The target is a fumarylacetoacetase-like C-terminal domain-containing protein from Mesangiospermae.

Target sequence: MAAAGSLQNLLKLGTKIVGVGRNYAAHAKELGNAVPKEPVLFLKPTSSYLENGGTIEVPHPLNSLDYEVELAVVIGKTARDVPENTAMNYVGGYALALDMTAREIQSVAKSAGLPWTVAKGQDTFTPISSVALHKVLAL

Starting minibinder sequence: RDFRKIKVKIDDEDISAVLDSVKSSDDFEKYLKRILSIVLDASDDDDDVFYIVSFTFSGKRFRS

Modelled complex:
């Protein structure tokens, strides 16, 4: 994967953002209760991307905005039916991202068993850094 | 529409530091491989490249 244009390819050609809730960052505090038993996955629309240095716009009437620092693993190779032991071969790079969340809206959706799309999917709610390229791991 | 505005600055050099930090954990690589296999196995779109899978590293809250 060429370093030049990698972020622009992601922003222009990217098709999805898959977030993992209740994940690695909490692991050290919950060692006896594990690595998450069942990951909670969610989607953010790619229209939520914000280039680094940009401005997050918080729609009214929100009074607070949560964020989580995310390791963004960029998939750079067409993938289908991928076993665990070869999954890293599909990684093209890494970036840092912020998962901006309107927690007030998310809490309502959680209690109603509804998707988190409105809480996480606003324009500017996925600030993202440049992409650091990753060499494919053989193993 | 009056949007509250927050400027974002992610230091590109922090990517390496974060990667070094997470690589020191045996559990992270196992977890990453597991999650990637779930996400990549469930894809219906053979042309689906250039997307991210994001993993929470830390969290904070902005308050107005």
């Amino acid at each position: 994967m060429a370093a030049a244009g990698s972020l622009q390819n992601l922003l222009k050609l990217g098709t999805k953002i898959v977030g993992v809730g209740r994940n690695y960052a909490a692991h050290a505090k919950e060692l006896g209760n594990a690595v998450p038993k069942e990951p909670v996955l969610f989607l953010k629309p790619t229209s939520s991307y914000l280039e680094n240095g940009g401005t997050i716009e918080v729609p009214h009437p929100l009074n607070s905005l949560d964020y989580e620092v995310e390791l963004a693993v960029v998939i750079g190779k067409t993938a289908r039916d991928v076993p665990e032991n070869t999954a890293m071969n599909y990684v093209g790079g890494y970036a840092l991202a912020l998962d901006m969340t309107a927690r007030e809206i998310q809490s309502v959706a959680k209690s109603a068993g509804l998707p988190w799309t409105v809480a996480k999917g606003q324009d500017t709610f996925t600030p993202i850094s440049s992409v650091a390229l990753h060499k494919v791991l053989a193993l | 529409r009056d949007f509250r505005k927050i400027k974002v600055k992610i230091d590109d050099e922090d990517i390496s530091a974060v990667l070094d930090s997470v690589k020191s954990s045996d559990d992270f690589e196992k977890y990453l491989k597991r999650i990637l296999s779930i996400v990549l196995d469930a894809s219906d779109d053979d042309d689906d490249v250039f997307y991210i899978v994001s993993f929470t590293f830390s969290g904070k809250r902005f308050r107005s």

All structures and binding effects described here are computed, not measured.

The first variant makes the binder replacements S25->K, S54->L and F62->K. S25 hydrogen-bonds to target Y24, S54 lies against target E70, and F62 against target Y67 and M100. There is reason to expect that the set makes binding neither stronger nor weaker, so the starting design remains the template. L54 adds target I17 and A72, while K25 loses Y24 and K62 loses M100; gain and loss may cancel.

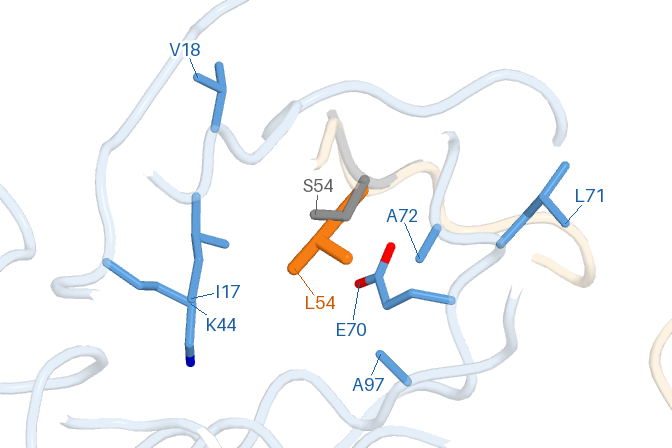
S54->L near target I17, E70 and A72, with the old side chain gray, the new one orange and target residues blue. These views use one predicted model apiece and draw its polar contacts as dashes; the text goes by what most predictions agree on, which may be fewer bonds.

The next variant combines K7->R, F28->Y and V49->L. K7 grazes target G54 and T55, F28 touches target Y24 and L71, and V49 rests on the target loop G76 to T78. These replacements may leave the binder about as potent as the template. R7 hydrogen-bonds to the target backbone at G53, perhaps offsetting the reduced contact of Y28 and L49.

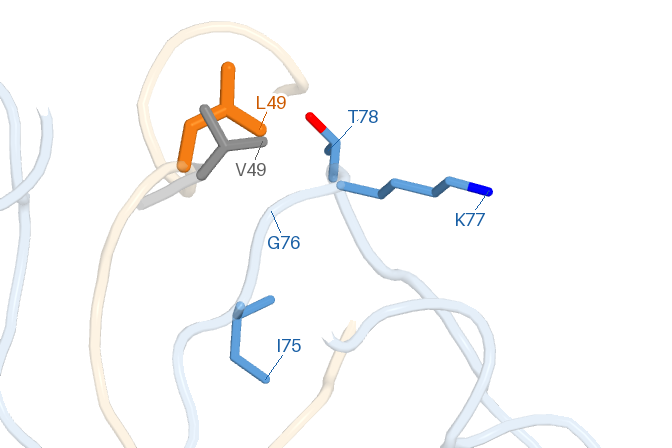
V49->L beside target G76, K77 and T78.

S54->L is then made alone, in the binder's second strand, where the serine touches target E70 and pairs through its backbone with target V18 and V20. Binding-wise, this variant is predicted to be improved, and it becomes the template. Leucine keeps the pairing and reaches target I17 and A72, probably filling nonpolar space that serine leaves open. Its companions in the first variant apparently masked this benefit.

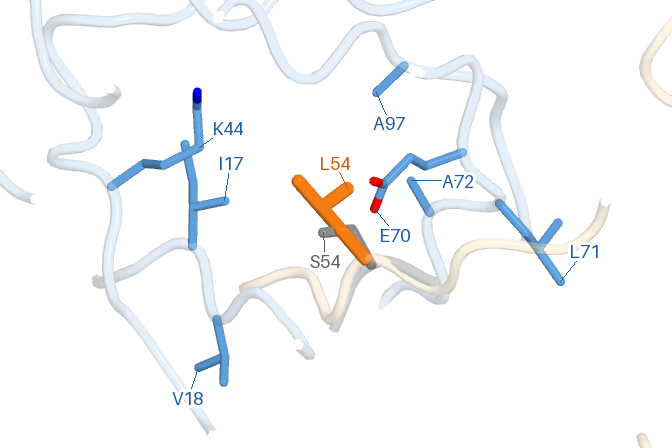
S54->L among target I17, V18, E70 and A72.

L19->V, F28->Y and F55->H follow. L19 touches target Y94, F28 now only brushes target L71, and F55 lies on target V20 and V73. If these replacements are made, binding is likely to be poorer, and they are dropped. H55 retains its backbone bond to target L71 but loses V20 and V73. A polar ring may suit that hydrophobic patch badly, although it is not tested alone.

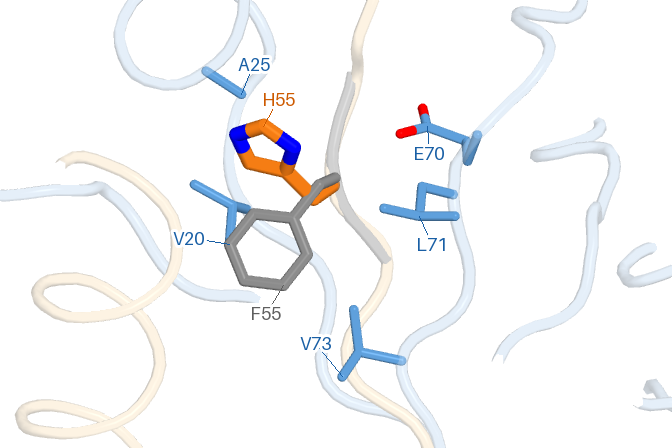
F55->H near target V20, L71 and V73.

Another variant carries D2->E, F28->L and L40->Y. D2 has no stable partner, F28 skims target L71, and L40, in the second helix, nestles among target I75, A79, V82, A87 and Y90. Predicted binding goes down, and the template stands. L28 settles against L71, but Y40 leaves the hydrophobic cluster for target R80 and D81, a displacement that could account for the decline.

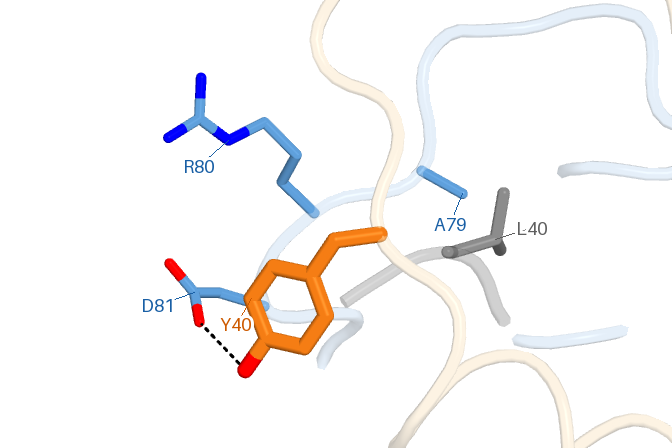
L40->Y near target A79, R80 and D81, with the old binder laid onto the new pose.

S37->K, D48->L and I52->F are tried together. S37 touches target E84, D48 hydrogen-bonds to target T15 and forms a salt bridge with target K16, and I52 sits among target L10, I17, Y49, A72 and V74. There is reason to expect weaker binding, so none is kept. K37 and F52 preserve their partners, whereas L48 gives up both polar interactions, making the missing carboxylate a plausible cause.

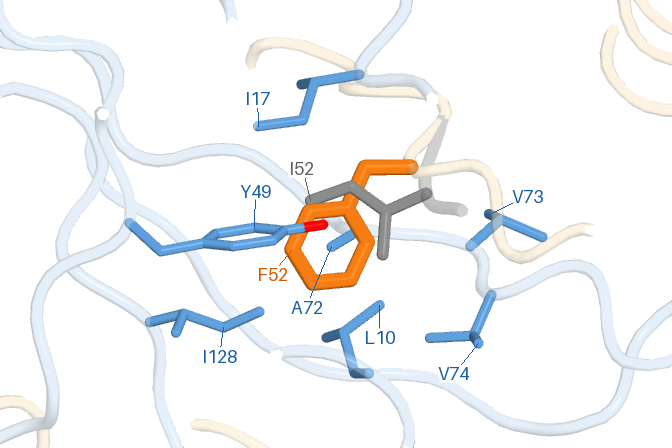
I52->F among target L10, I17, Y49, A72 and V74.

In the variant with F50->Y, F57->L and S64->R, the outgoing F50 touches target N9 and L13, F57 covers target V69 to L71, and S64 makes a backbone bond to target L65. The changes may render the binder equally potent, and the template is retained. Y50 keeps its neighbours and adds target L10, L57 still touches L71, and R64 keeps the backbone bond. Conserved side-chain character at 50 and 57 probably explains the tolerance.

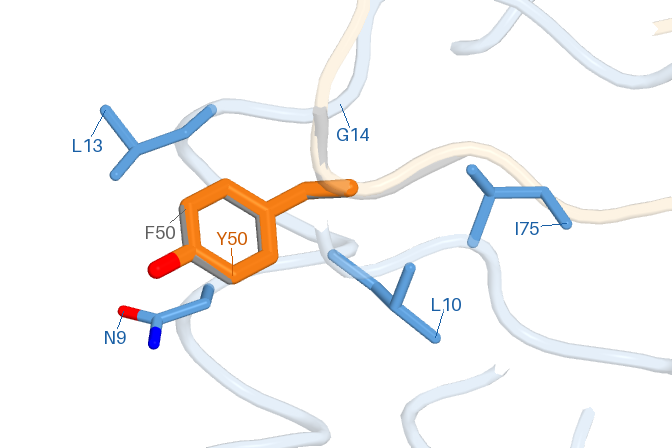
F50->Y beside target N9, L10 and L13.

Next come R4->Y, D46->P and R63->E. R4 pairs with target V58 and hydrogen-bonds to the backbone of target N63, while D46 and R63 form salt bridges with target R80 and D66, respectively. Binding is predicted to be impaired, and the variant is set aside. E63 finds a new partner in target R103, which may not repay the loss of the original salt bridges and the bond to N63.

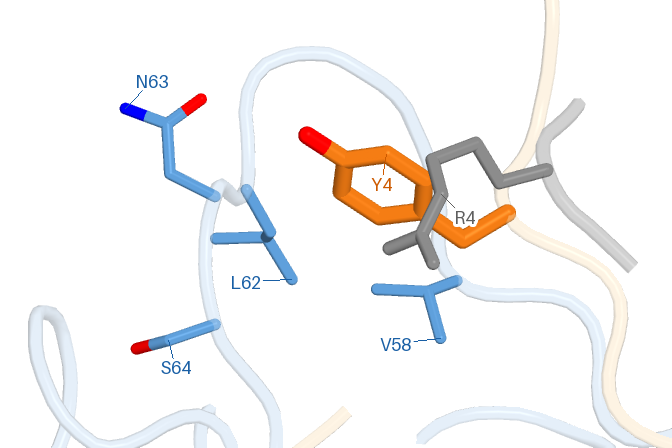
R4->Y near target V58, L62 and N63.

Y31->L, V39->L and L54->Q alter residues that touch, in turn, target Y24, target V18, and target I17, E70 and A72. With these replacements, binding is likely to be poorer, so the template stays. L31 and L39 keep their contacts, while Q54 hydrogen-bonds to E70 but loses A72. Together with the serine result, this suggests that nonpolar bulk matters more at 54 than a polar partner for the glutamate.

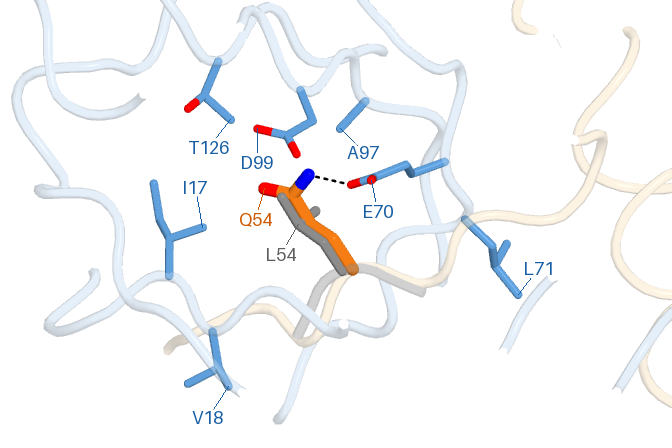
L54->Q near target I17, V18 and E70.

K60->L is a single replacement in the binder's C-terminal loop, where the lysine only grazes target Y67 and E68. Modelled binding goes down, and lysine is retained. Leucine makes similarly faint contact, and elsewhere binder R4 and R63 lose their hold on target N63 and S64. The local contacts do not explain the result, though a positive charge may be useful near these acidic target residues.

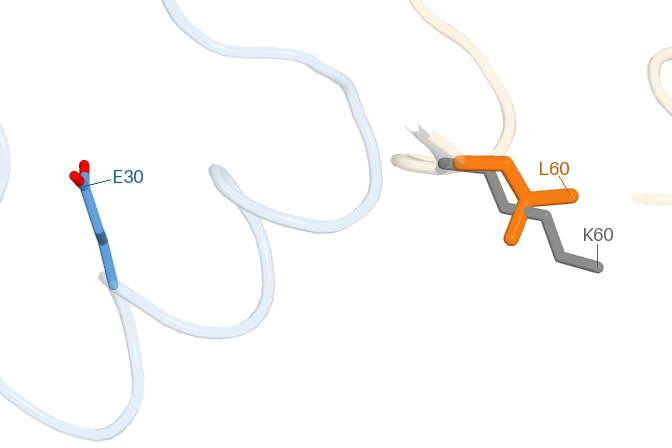
K60->L with target E30.

The following variant contains K9->R, Y51->D and F62->L. K9 brushes target N52, Y51 lies across target K16 and I75, and F62 touches and pairs with target Y67. There is reason to expect much weaker binding, and the set is discarded. D51 gains a salt bridge to K16 and hydrogen bonds to target T15 but loses side-chain contact with I75, while L62 loses its backbone pairing. The new polar bonds seem a poor substitute for the aromatic residues.

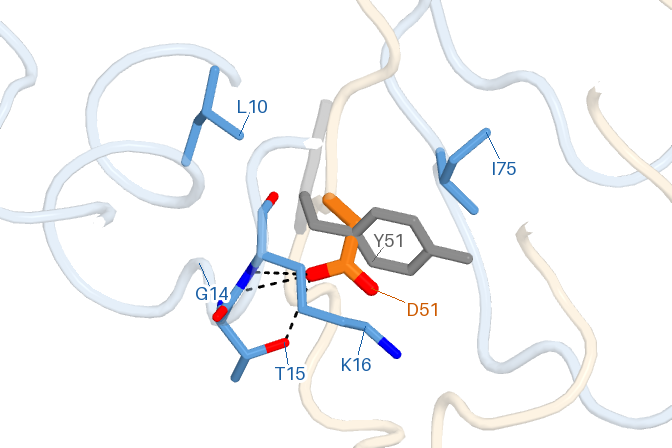
Y51->D beside target T15, K16 and I75.

F3->S, I15->L and K23->F change the binder's N-terminus and first helix. F3 rests on target P59, I15 on target L96, and K23 has no lasting contact. The combination may render the binder more potent, and it becomes the template. S3 loses P59, but L15 spreads over target Y94 to L96 and F23 meets target M88 and Y94. Broader hydrophobic coverage is the likely reason, though the individual contributions are unresolved.

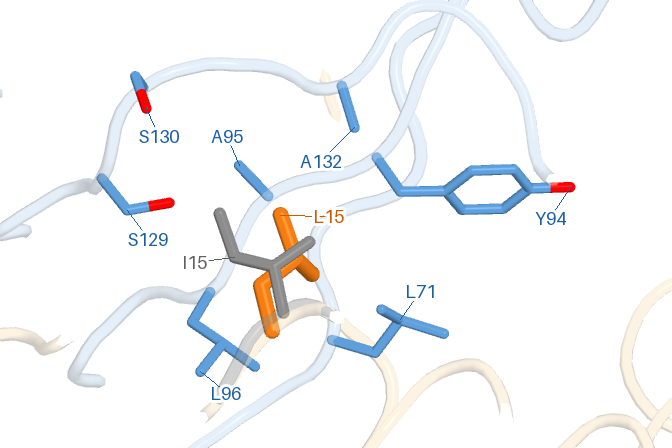
I15->L against target Y94, A95 and L96.

K33->R, D41->N and T56->D are applied to this template. K33 touches target M88, D41 skims target V82, and T56 hydrogen-bonds to target E70. The variant is predicted to bind better, and all the replacements are carried forward. R33 adds target E84, and N41 hydrogen-bonds to the target backbone at D81 and V82, plausibly helped by removing a negative charge near D81. D56 sits beside the like-charged E70 and may simply be a cost that the others outweigh.

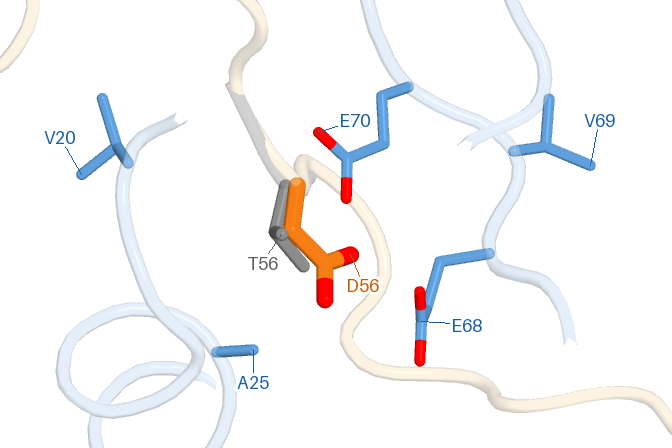
T56->D near target E68, V69 and E70.

The next set is L40->Y, I52->V and S58->L. L40 occupies the cluster around target I75 and Y90, I52 the one around target L10 and I17, and S58 has no steady partner. If these are made, binding is likely to be comparable, and the template is unchanged. V52 retains the central contacts despite its smaller reach. This time Y40 stays in its cluster and hydrogen-bonds to the backbone of target A87, although binder N41 loses its hydrogen bonds. Tyrosine can therefore apparently fit at 40, depending on context.

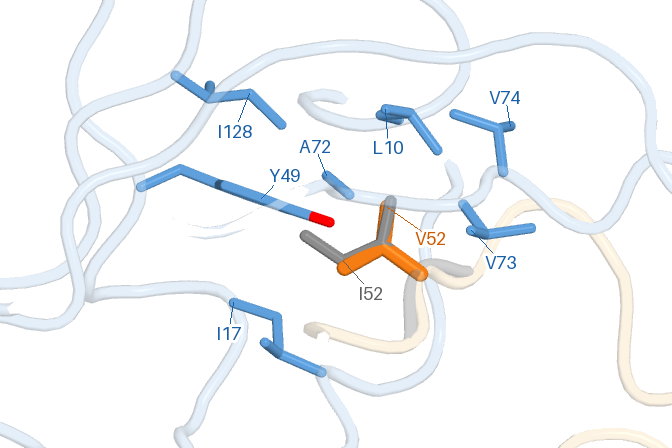
I52->V among target L10, I17, A72 and V74.

V18->I, F50->A and R61->V replace residues that touch, respectively, target L96, target N9, L10 and L13, and target D66. Predicted binding drops sharply, and the template stands. I18 keeps L96, but V61 has no stable contact, and A50 loses both the helix contacts and its backbone pairing with target I75. Since tyrosine was tolerated at 50, removal of the ring is a likely contributor.

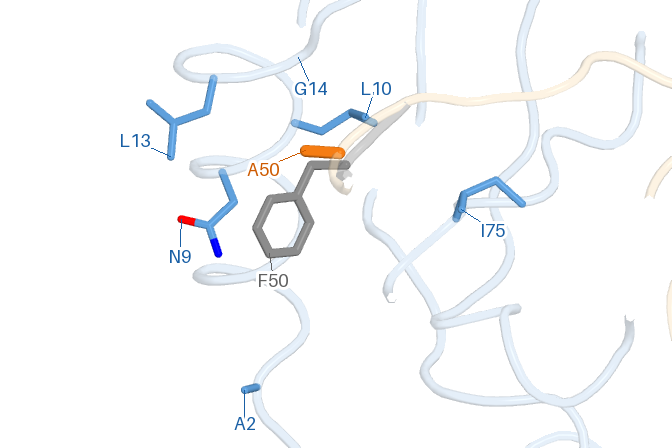
F50->A beside target N9, L10, L13 and I75.

K5->L, I38->L and R63->S concern residues lying against target T55, P39 and S64, in that order. There is reason to expect neither stronger nor weaker binding, so they are not adopted. L5 and L38 keep the same partners, and S63 hydrogen-bonds to target D66, suggesting that position 63 does not require a positive charge.

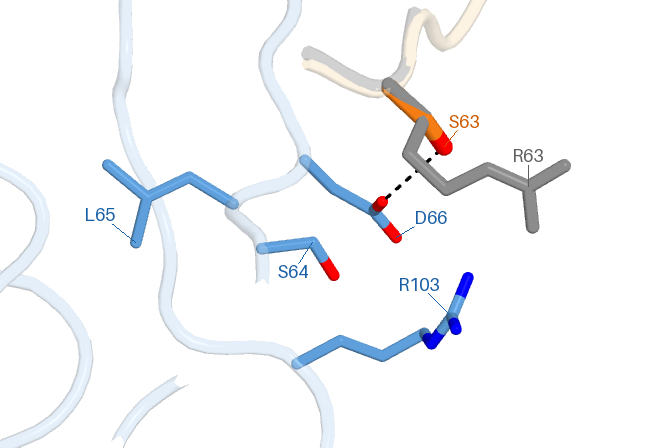
R63->S near target S64, D66 and R103.

K7->Q, Y31->I and V49->I are made where the template touches target G53, target Y24, and target G76 and K77, respectively. They may leave the binder equally potent, and the template is kept. Q7 makes only light contact, while I31 adds target A25 and I49 adds target T78. These sites seem to accept such changes without rewarding them.

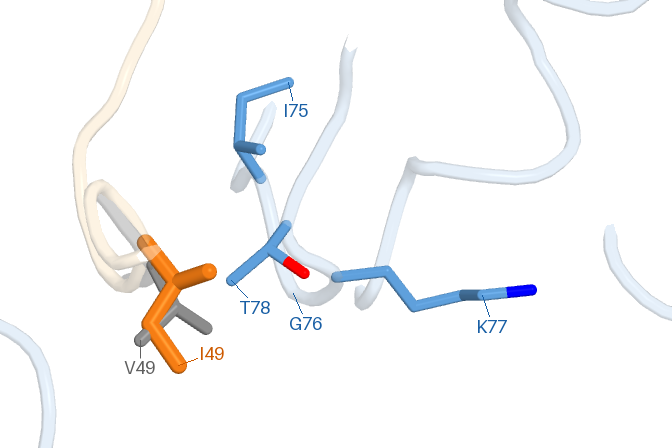
V49->I beside target G76, K77 and T78.

The best design overall carries F3->S, I15->L, K23->F, K33->R, D41->N, S54->L and T56->D. It has a confidently modelled interface and is predicted to bind far better than the starting design.

Final sequence: RDSRKIKVKIDDEDLSAVLDSVFSSDDFEKYLRRILSIVLNASDDDDDVFYIVLFDFSGKRFRS

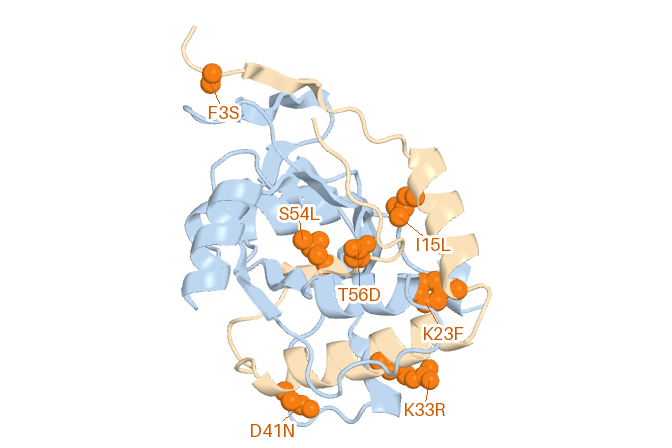
The final complex, with the target pale blue, the binder pale orange and side chains that differ from the start as orange spheres.

The predictions favor a binder that pairs backbone to backbone with the target, using binder residues 4 to 8 along target G53 to V58 and binder residues 50 to 55 between target V18 to V20 and L71 to I75. The second of these strands does best with hydrophobic side chains: aromatic rings at 50, 51 and 55, a nonpolar residue at 52 and, most directly supported, leucine at 54. In the helices, the favored residues are L15 and F23 over target M88 and Y94 to L96, a large hydrophobic residue at 40, and a neutral hydrogen-bonding residue at 41. Binder D48, facing target K16, and binder K60 appear worth keeping. The predictions argue against leucine at 60 and, on the evidence of combined replacements, against stripping the ring from 50 or making 51, 54 or 55 more polar at the expense of hydrophobic contact, even when a new hydrogen bond or salt bridge forms.